# Designing a nanobody against a Thermoplasmata DUF1893 protein

The surface that the nanobody covers is a short, exposed β-strand and the helices beside it, which present a largely hydrophobic face of isoleucines and valines. The target is a DUF1893 domain-containing protein from Thermoplasmata, and the sequence used may be a single domain of it. All structures and binding outcomes below come from computation, and none has been measured.

Target sequence: MFEGYRYMVVEEIIDELEQVKQYLDRHEVSIVAMKNGQIIGSENGKGLSSFLKLIDEHKGDLLDCIIGVRILGKAFGFLCRYVNAKAVYATKGTKKAISTLIVGGIQSQVSDIVEPVYVSTHDEICPYERLMDKINDPVEAYNMLCESFISAE

Starting nanobody (VHH, 121 residues): QVQLQESGGGLVQPGGSLRLSCAASGRIFSNNKMSWFRQAPGKEREFVAVAREPGGSTFYADSVQGRFTVSRDDAKNTVYLQMNSLKPEDTAVYYCAIINQFEPLLFLFYWGQGTQVTVSS

The predicted pose of the binder on its target:
Amino acid sequence: MFEGYRYMVVEEIIDELEQVKQYLDRHEVSIVAMKNGQIIGSENGKGLSSFLKLIDEHKGDLLDCIIGVRILGKAFGFLCRYVNAKAVYATKGTKKAISTLIVGGIQSQVSDIVEPVYVSTHDEICPYERLMDKINDPVEAYNMLCESFISAE
Amino acid sequence: QVQLQESGGGLVQPGGSLRLSCAASGRIFSNNKMSWFRQAPGKEREFVAVAREPGGSTFYADSVQGRFTVSRDDAKNTVYLQMNSLKPEDTAVYYCAIINQFEPLLFLFYWGQGTQVTVSS
């Protein structure tokens, strides 16, 4: 019973990761959230502000969701942990981001591993990636990011 | 398929010690990571410790650093968690996990059933 249940859960996650990947391949969005096989939200903006907007719009509805994103940095990984995502698909991601997800117990699939400089040059989250090196708490990361975007207004 | 069997949980007094074991069987890749997580009642599951690839480094949550030691017996595909100086705050169900990398870019967790650790004051 437990072995069969555990095996089924892994198979479902693989299927859900593939569905999210296909959604990103077919739509002009930068981030998507899927839950129970259904897309519950998406954003087409760049960087961390899109994820913060998704979190604000969906609050606790992101629990156990599958997150799909084009560029996965460490800050993004902390936000995935903050919302308690079940799994993450990324087109490109850094080793530090993958490690951050692993510490959070989050399943992941990354199509291409890239260096941190790629995230800095292809996303508006450049200053935050280095700041995340000193953070181990996803709640701290979320609060810092929210304050940063509020202050910039 | 991967199957995980935890053992060694129980009731212990504050300041005491326990040693948890977790044997893994099934399709296990040589570059696996074996880890421990825990979940206290009403709280989210939290990371405790990881033993990276066989012979590799270990890493600990701040709350257990210096008190817990993770180790592996790779011939038996078994991970251990030596828990010393136990505190009531360590009371939780402890879960073993193995992270298999089926392809270079796919990282999947396989979880055990958990073993209860209770530290009574």
């Amino acid at each position: 019973m437990f072995e069969g249940y555990r095996y089924m859960v892994v198979e479902e996650i693989i299927d859900e990761l593939e569905q999210v990947k296909q959604y990103l391949d077919r739509h002009e969005v930068s981030i998507v959230a899927m839950k129970n096989g259904q897309i519950i939200g998406s954003e087409n903006g760049k960087g961390l502000s899109s994820f913060l907007k998704l979190i604000d719009e969906h609050k606790g509805d992101l629990l156990d969701c599958i997150i799909g994103v084009r560029i996965l940095g460490k800050a993004f990984g902390f936000l995935c942990r903050y919302v308690n995502a079940k799994a993450v698909y990324a087109t490109k991601g850094t080793k530090k981001a993958i490690s951050t997800l692993i510490v959070g117990g989050i399943q992941s699939q990354v199509s291409d591993i890239v260096e941190p400089v790629y995230v800095s040059t292809h996303d508006e989250i450049c200053p935050y990636e280095r700041l995340m090196d000193k953070i181990n708490d996803p709640v701290e990361a979320y609060n810092m990011l929210c304050e940063s975007f509020i202050s910039a207004e | 398929q991967v199957q995980l069997q935890e053992s060694g949980g129980g009731l212990v007094q504050p300041g005491g010690s326990l040693r948890l074991s977790c044997a893994a069987s099934g399709r296990i890749f040589s570059n696996n990571k074996m880890s421990w997580f825990r979940q206290a009642p009403g709280k989210e599951r939290e990371f405790v410790a990881v033993a990276r690839e066989p012979g590799g480094s270990t890493f600990y949550a701040d709350s257990v650093q210096g008190r817990f030691t993770v180790s592996r017996d790779d011939a038996k595909n078994t991970v251990y968690l030596q828990m010393n100086s136990l505190k009531p705050e360590d009371t939780a169900v402890y879960y073993c996990a193995i992270i298999n990398q089926f392809e270079p870019l796919l990282f999947l967790f396989y979880w055990g059933q958990g073993t209860q650790v209770t530290v009574s004051s």

Numbering runs sequentially along each chain and follows no antibody scheme. In the starting model, the binder's CDR3 lies along the target strand, with backbone hydrogen bonds from binder Leu105 to target Val110 and from binder Phe107 to target Ser108. Binder Phe109 adds a backbone hydrogen bond to target Gln107. Framework residues Phe37 and Phe47 rest against target Val103, while other parts of the framework meet the target's N-terminal segment.

Every edit is in the binder. Each variant is built on and compared with the baseline, meaning the best design so far.

## Variant 1: Glu53Trp

Glu53Trp gives a much lower predicted affinity. Binder Glu53, in CDR2, has no lasting contact with the target, yet with tryptophan there the nanobody cannot be placed reliably. The contacts do not explain this. One possibility is that a bulky ring in place of an acidic side chain disturbs CDR2 itself. The starting design remains the baseline.

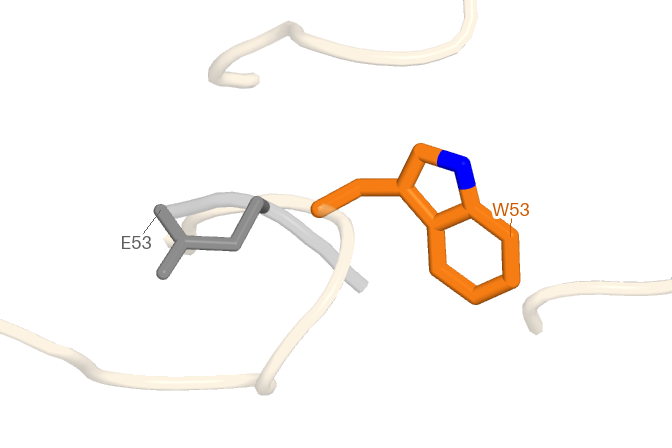
Glu53Trp is laid onto the baseline pose, with the old side chain in gray and the new one in orange; target residues, blue in the close-ups, are too distant to appear here. The close-ups each come from a single predicted structure, whose polar contacts are dashed; some don't hold up in repeat predictions, and the text doesn't count them.

## Variant 2: Lys33Ser + Leu105Phe

With Lys33Ser + Leu105Phe, predicted affinity is higher. Binder position 33, in CDR1, makes no stable target contact as either lysine or serine. In CDR3, Leu105 touches target Val110, Ser111 and Ile113. Phe105 keeps the backbone hydrogen bond to Val110 and sits against Val110 and Ile113, letting go of Ser111. Binder Gln113 also loses its contact with target Phe2.

A broad aromatic ring may cover the aliphatic patch better than leucine does, but an indirect benefit from Ser33 is also possible. Both edits enter the baseline.

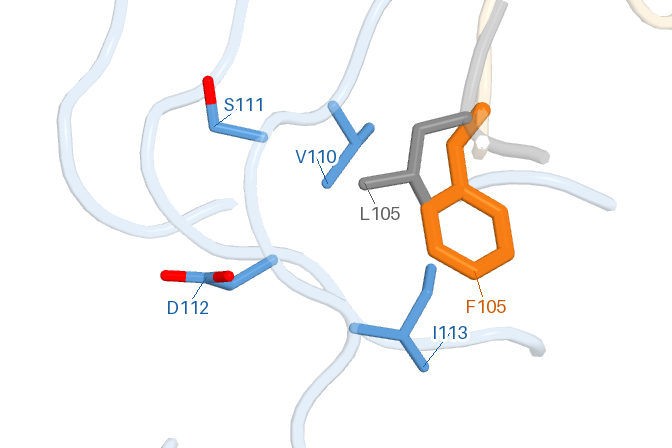
Leu105Phe is shown with target Val110, Ser111, Asp112 and Ile113.

## Variant 3: Glu53Trp + Leu106Arg

Predicted affinity is far lower for Glu53Trp + Leu106Arg. Binder Leu106 lies against target Gln109 in the baseline, and the variant yields no dependable pose from which to read new contacts. Since Glu53Trp has already had a similar effect alone, this result says little about arginine at 106. Neither edit is kept.

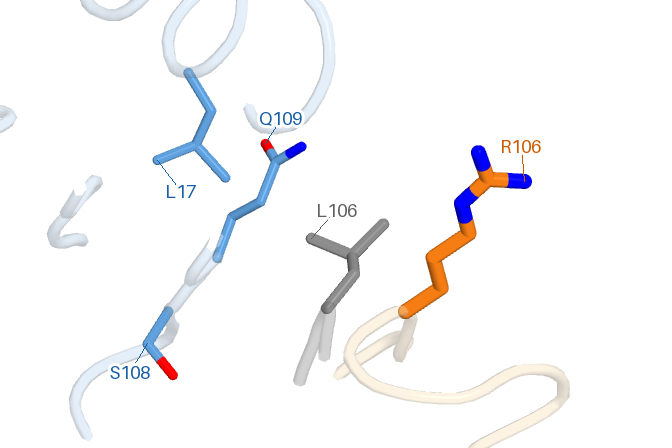
Leu106Arg is laid onto the baseline pose near target Leu17, Ser108 and Gln109.

## Variant 4: Glu53Trp

Glu53Trp alone, now on the baseline carrying Ser33 and Phe105, again leaves predicted affinity much lower. The glutamate still has no regular partner on the target, and the tryptophan version still has no well-defined placement. A position outside the contact surface is evidently not always free to change. Glu53 stays.

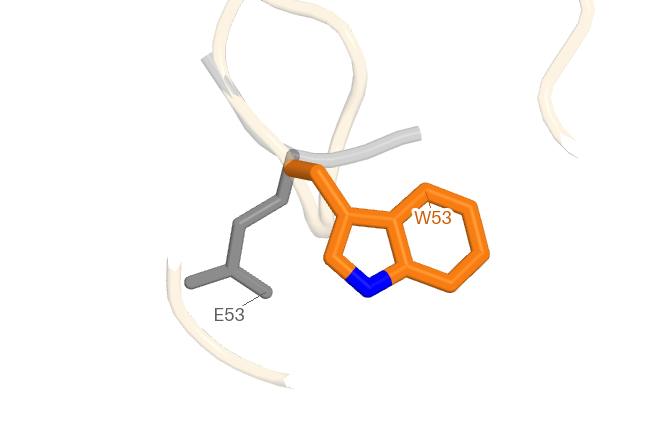
Glu53Trp is laid onto the baseline pose, with no target residue near enough to draw.

## Variant 5: Asn100Arg + Leu106Glu

Asn100Arg + Leu106Glu has a lower predicted affinity. Binder position 100, in CDR3, stays out of steady contact before and after, and Glu106 lies against target Gln109 as leucine does. The nanobody shifts, however. Its framework Glu44 forms a salt bridge with target Arg81 and touches target Pro138, and its Phe47 gains a backbone hydrogen bond with target Val103, while its Phe37 leaves Val103.

These new contacts bring no net gain. An acid at 106 may be poorly suited to a spot near hydrophobic target Ile14 and Leu17, though Arg100 could also be responsible. The baseline is unchanged.

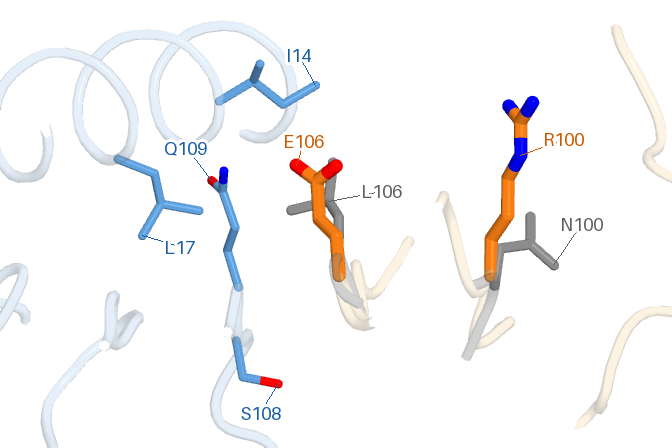
Asn100Arg + Leu106Glu is shown with target Ile14, Leu17, Ser108 and Gln109.

## Variant 6: Phe107Leu + Phe109Tyr

Phe107Leu + Phe109Tyr sends predicted affinity sharply lower. In the baseline, binder Phe107 leans on target Ile98, and binder Phe109 nestles among target Ile102, Gly105, Ile106 and Gln107. The variant's binding mode is too uncertain to describe. Leucine may cover too little of Ile98, or the tyrosine hydroxyl may fit badly in the snug site at 109. The two effects cannot be separated, and both edits are dropped.

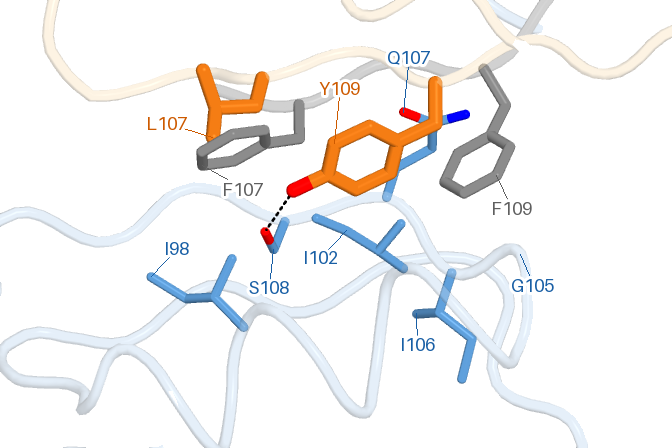
Phe107Leu + Phe109Tyr is shown with target Ile98, Ile102, Gly105, Ile106, Gln107 and Ser108.

## Variant 7: Phe105Ile + Leu108Asn

For Phe105Ile + Leu108Asn, predicted affinity is much lower. The edits remove the ring that covers target Val110 and Ile113 and the leucine that meets target Ile14 and Gln107, and no trustworthy complex emerges. Asparagine is a polar substitute for a side chain facing isoleucine, which could be costly, as could the smaller, β-branched residue at 105. The baseline keeps Phe105 and Leu108.

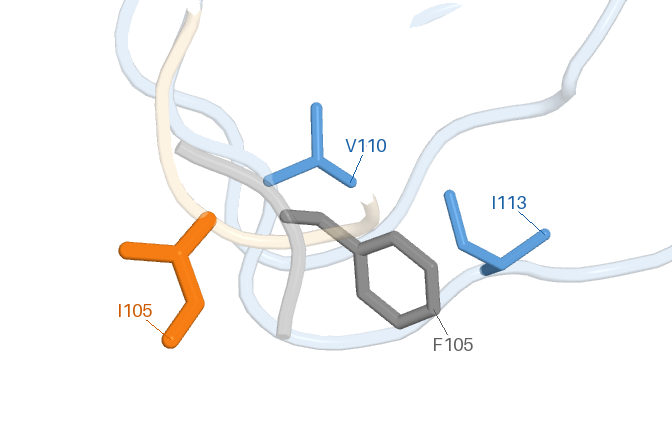
Phe105Ile is shown beside target Val110 and Ile113.

## Variant 8: Leu106Gly

Leu106Gly results in lower predicted affinity. Where leucine rests on target Gln109, glycine only grazes target Ser108 and Gln109, and the nanobody moves. Binder Phe102 comes against target Ile14 and Gln109, and binder Leu108 reaches target Glu11. Meanwhile binder Gln1 loses target Tyr7, and binder Phe37 loses target Val103 and Gly105.

This single edit suggests that a side chain at 106 helps hold CDR3 in place. Glycine's flexibility may also make the loop harder to order as a strand. It is not carried forward.

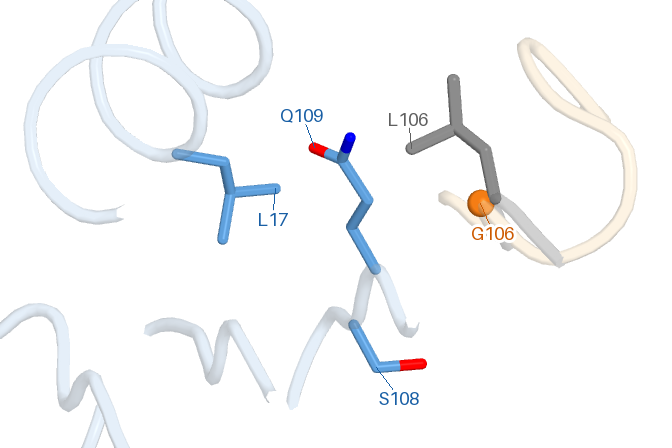
Leu106Gly is shown with target Leu17, Ser108 and Gln109.

## Variant 9: Phe109Tyr + Tyr110His

Predicted affinity ends up far lower with Phe109Tyr + Tyr110His. Binder Phe109 normally fills the site by target Ile102 and Ile106, and binder Tyr110 covers target Val10. Both replacements are more polar, and the model no longer settles on a pose. Tyr109 has now appeared in two strongly disfavored pairs, which casts suspicion on its hydroxyl without isolating it. Both edits are discarded.

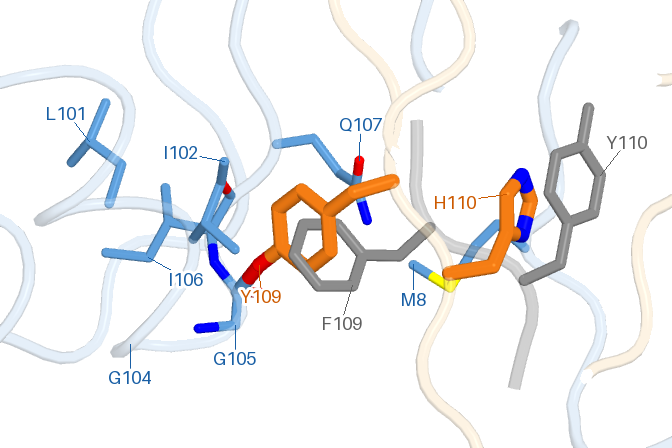
Phe109Tyr + Tyr110His is shown with target Met8, Leu101, Ile102, Gly104, Gly105, Ile106 and Gln107.

## Variant 10: Leu108Phe

Leu108Phe alone makes predicted affinity much lower. Binder Leu108 fits between target Ile14, on a helix, and target Gln107, on the strand. With phenylalanine, the complex cannot be modelled with confidence. Because the replacement is still hydrophobic, the likely problem is shape: a larger, rigid ring may not fit this gap. Leu108 is retained.

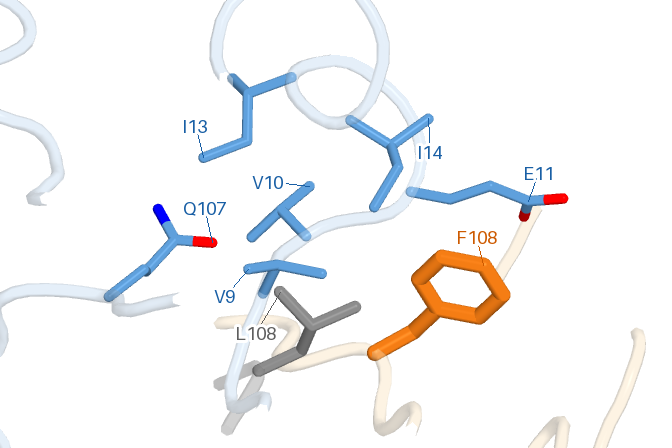
Leu108Phe is shown with target Val9, Val10, Glu11, Ile13, Ile14 and Gln107.

## Variant 11: Leu106Tyr + Phe107Glu

The pair Leu106Tyr + Phe107Glu has far lower predicted affinity. The baseline contacts at stake are binder Leu106 with target Gln109 and binder Phe107 with target Ile98, and the variant offers no reliable structure for comparison. A carboxylate facing isoleucine is a plausible cause, although the bulk of Tyr106 may contribute. The baseline stands.

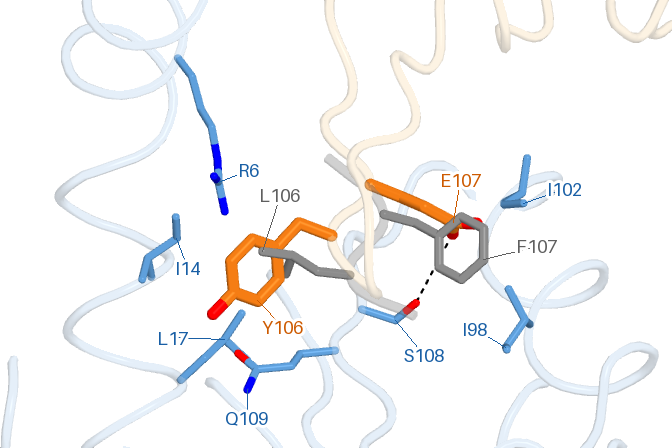
Leu106Tyr + Phe107Glu is shown with target Arg6, Ile14, Leu17, Ile98, Ile102, Ser108 and Gln109.

## Variant 12: Phe105His + Phe107Met

Phe105His + Phe107Met also gives much lower predicted affinity. Both phenylalanines belong to the stretch of CDR3 that pairs with the target strand, and without them the nanobody's position is uncertain. Histidine is a more polar cover for target Val110 and Ile113, and methionine offers target Ile98 a flexible chain in place of a flat ring. Either could matter, and neither is kept.

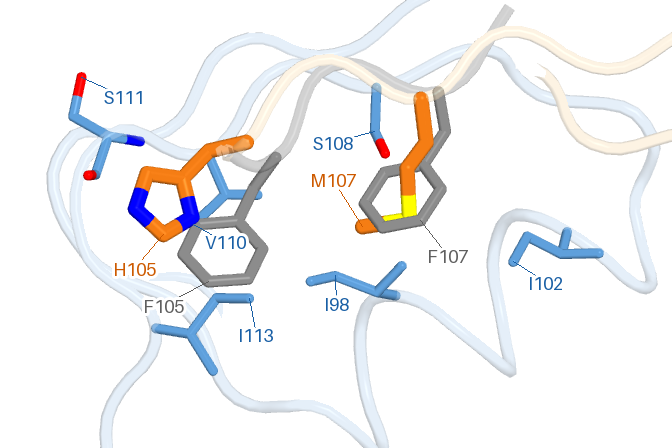
Phe105His + Phe107Met is shown with target Ile98, Ile102, Ser108, Val110, Ser111 and Ile113.

## Variant 13: Leu106Arg + Phe109Pro

With Leu106Arg + Phe109Pro, predicted affinity is far lower. No credible pose shows what becomes of the contact between binder position 106 and target Gln109. Proline at 109 removes the ring that meets target Ile102 and Ile106, and its constrained backbone has no amide hydrogen, which could disrupt pairing at target Gln107. That makes proline the likelier cause, though the pair does not isolate it. The variant is set aside.

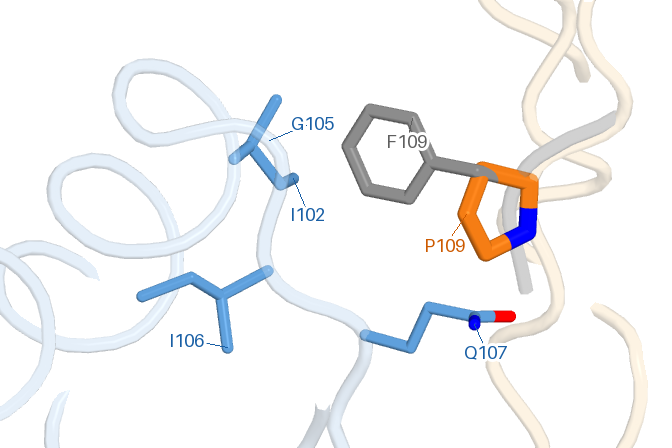
Phe109Pro is laid onto the baseline pose beside target Ile102, Gly105, Ile106 and Gln107.

## Variant 14: Phe109Arg

Predicted affinity is lower for Phe109Arg. Arginine keeps the backbone hydrogen bond to target Gln107, still touches target Gly105 and Gln107, and adds a hydrogen bond to the Gly105 backbone. It gives up the phenylalanine's contacts with target Ile102 and Ile106. Elsewhere, binder Ile99 reaches target Ile102, and binder Phe37 loses target Val103.

The added hydrogen bond apparently does not make up for the lost hydrophobic packing, so Phe109 stays.

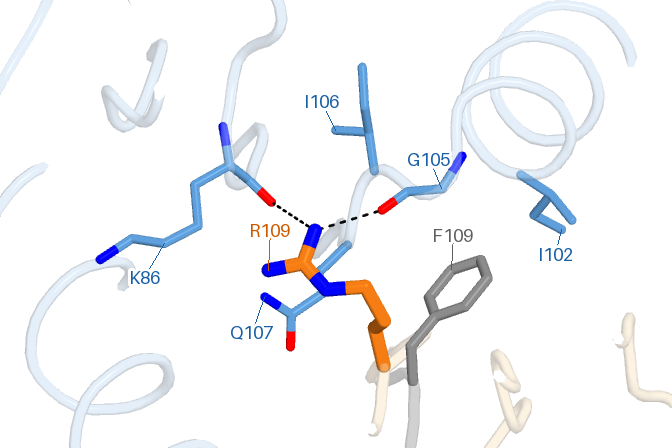
Phe109Arg is shown with target Lys86, Ile102, Gly105, Ile106 and Gln107.

## Variant 15: Leu106Arg + Phe107Tyr

Leu106Arg + Phe107Tyr yields higher predicted affinity. Binder Leu106 touches only target Gln109, whereas Arg106 also hydrogen-bonds to it, lies along target Ile14 and forms a salt bridge with target Glu18. Binder Tyr107 preserves the contact with target Ile98 and the backbone hydrogen bond with target Ser108. The pose shifts, and binder Ile99 comes against target Ile102.

Arginine seems well matched here, with an aliphatic stem for the isoleucine and a charged tip for the glutamate. The earlier losses with Arg106 therefore probably reflect its partners, Trp53 and Pro109. Tyr107 may share the credit for this gain, and both edits join the baseline.

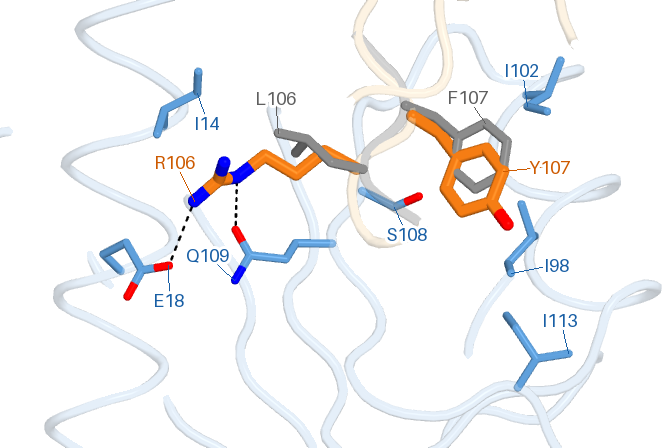
Leu106Arg + Phe107Tyr is shown with target Ile14, Glu18, Ile98, Ile102, Ser108, Gln109 and Ile113.

## Variant 16: Arg52Phe

Arg52Phe makes predicted affinity much higher. Binder Arg52, in CDR2, only brushes target Ser99, while Phe52 sits against both Ser99 and Ile102 on the target helix. Binder Phe59 also gains a contact with target Asn136. The ring probably extends the hydrophobic cluster around target Ile102, which a charged side chain covers poorly. This edit becomes part of the baseline.

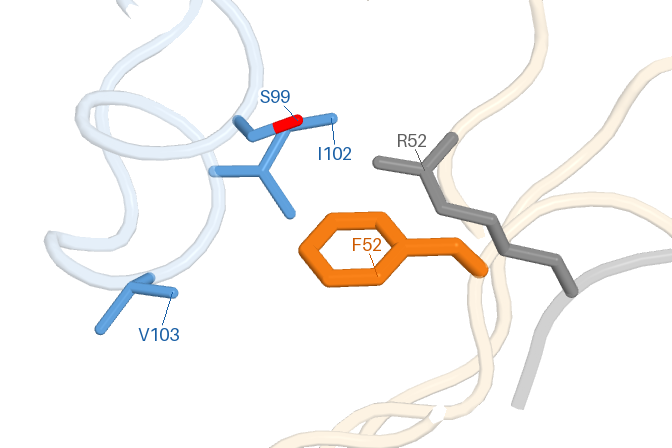
Arg52Phe is shown with target Ser99, Ile102 and Val103.

## The final design

The best design carries Lys33Ser + Arg52Phe + Leu105Phe + Leu106Arg + Phe107Tyr. Its predicted affinity is far higher than that of the starting nanobody, and its interface is modelled with confidence.

Final sequence: QVQLQESGGGLVQPGGSLRLSCAASGRIFSNNSMSWFRQAPGKEREFVAVAFEPGGSTFYADSVQGRFTVSRDDAKNTVYLQMNSLKPEDTAVYYCAIINQFEPFRYLFYWGQGTQVTVSS

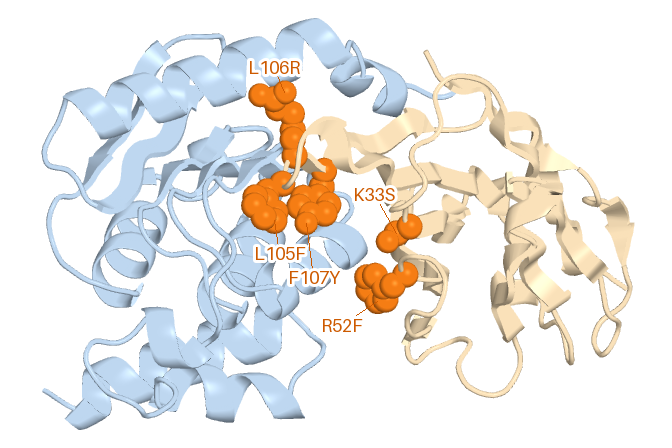
The whole final complex shows the target in pale blue and the binder in pale orange, with side chains that differ from the start as orange spheres.

## What the target wants from a binder

The predictions favor a CDR3 that pairs with the target strand from Gln107 to Val110 and places a well-fitted side chain at each position. Binder Phe105 covers target Val110 and Ile113, and an aromatic residue at binder 107, phenylalanine or tyrosine, meets target Ile98. Binder Leu108 suits the gap by target Ile14, binder Phe109 fills the site by target Ile102 and Ile106, and binder Tyr110 covers target Val10. A long, basic side chain at binder 106 can reach target Glu18. The preferences at 105 and 107, and for arginine at 106, rest on paired edits, as does the only test of 110.

Outside CDR3, the models favor hydrophobic cover for the target helix that carries Ser99, Ile102 and Val103. Binder Phe52 gives the clearest single gain, alongside binder Phe47 and Phe59 on target Val103, Ile99 on target Ile102, and Phe37 on target Gly104 and Gly105.

Single edits argue against tryptophan at binder 53, glycine at 106, phenylalanine at 108 and arginine at 109. With less certainty, paired edits argue against non-aromatic residues at 107, glutamate at 106, and proline or tyrosine at 109. In general, the predictions discourage trading close hydrophobic packing in CDR3 for polar contacts.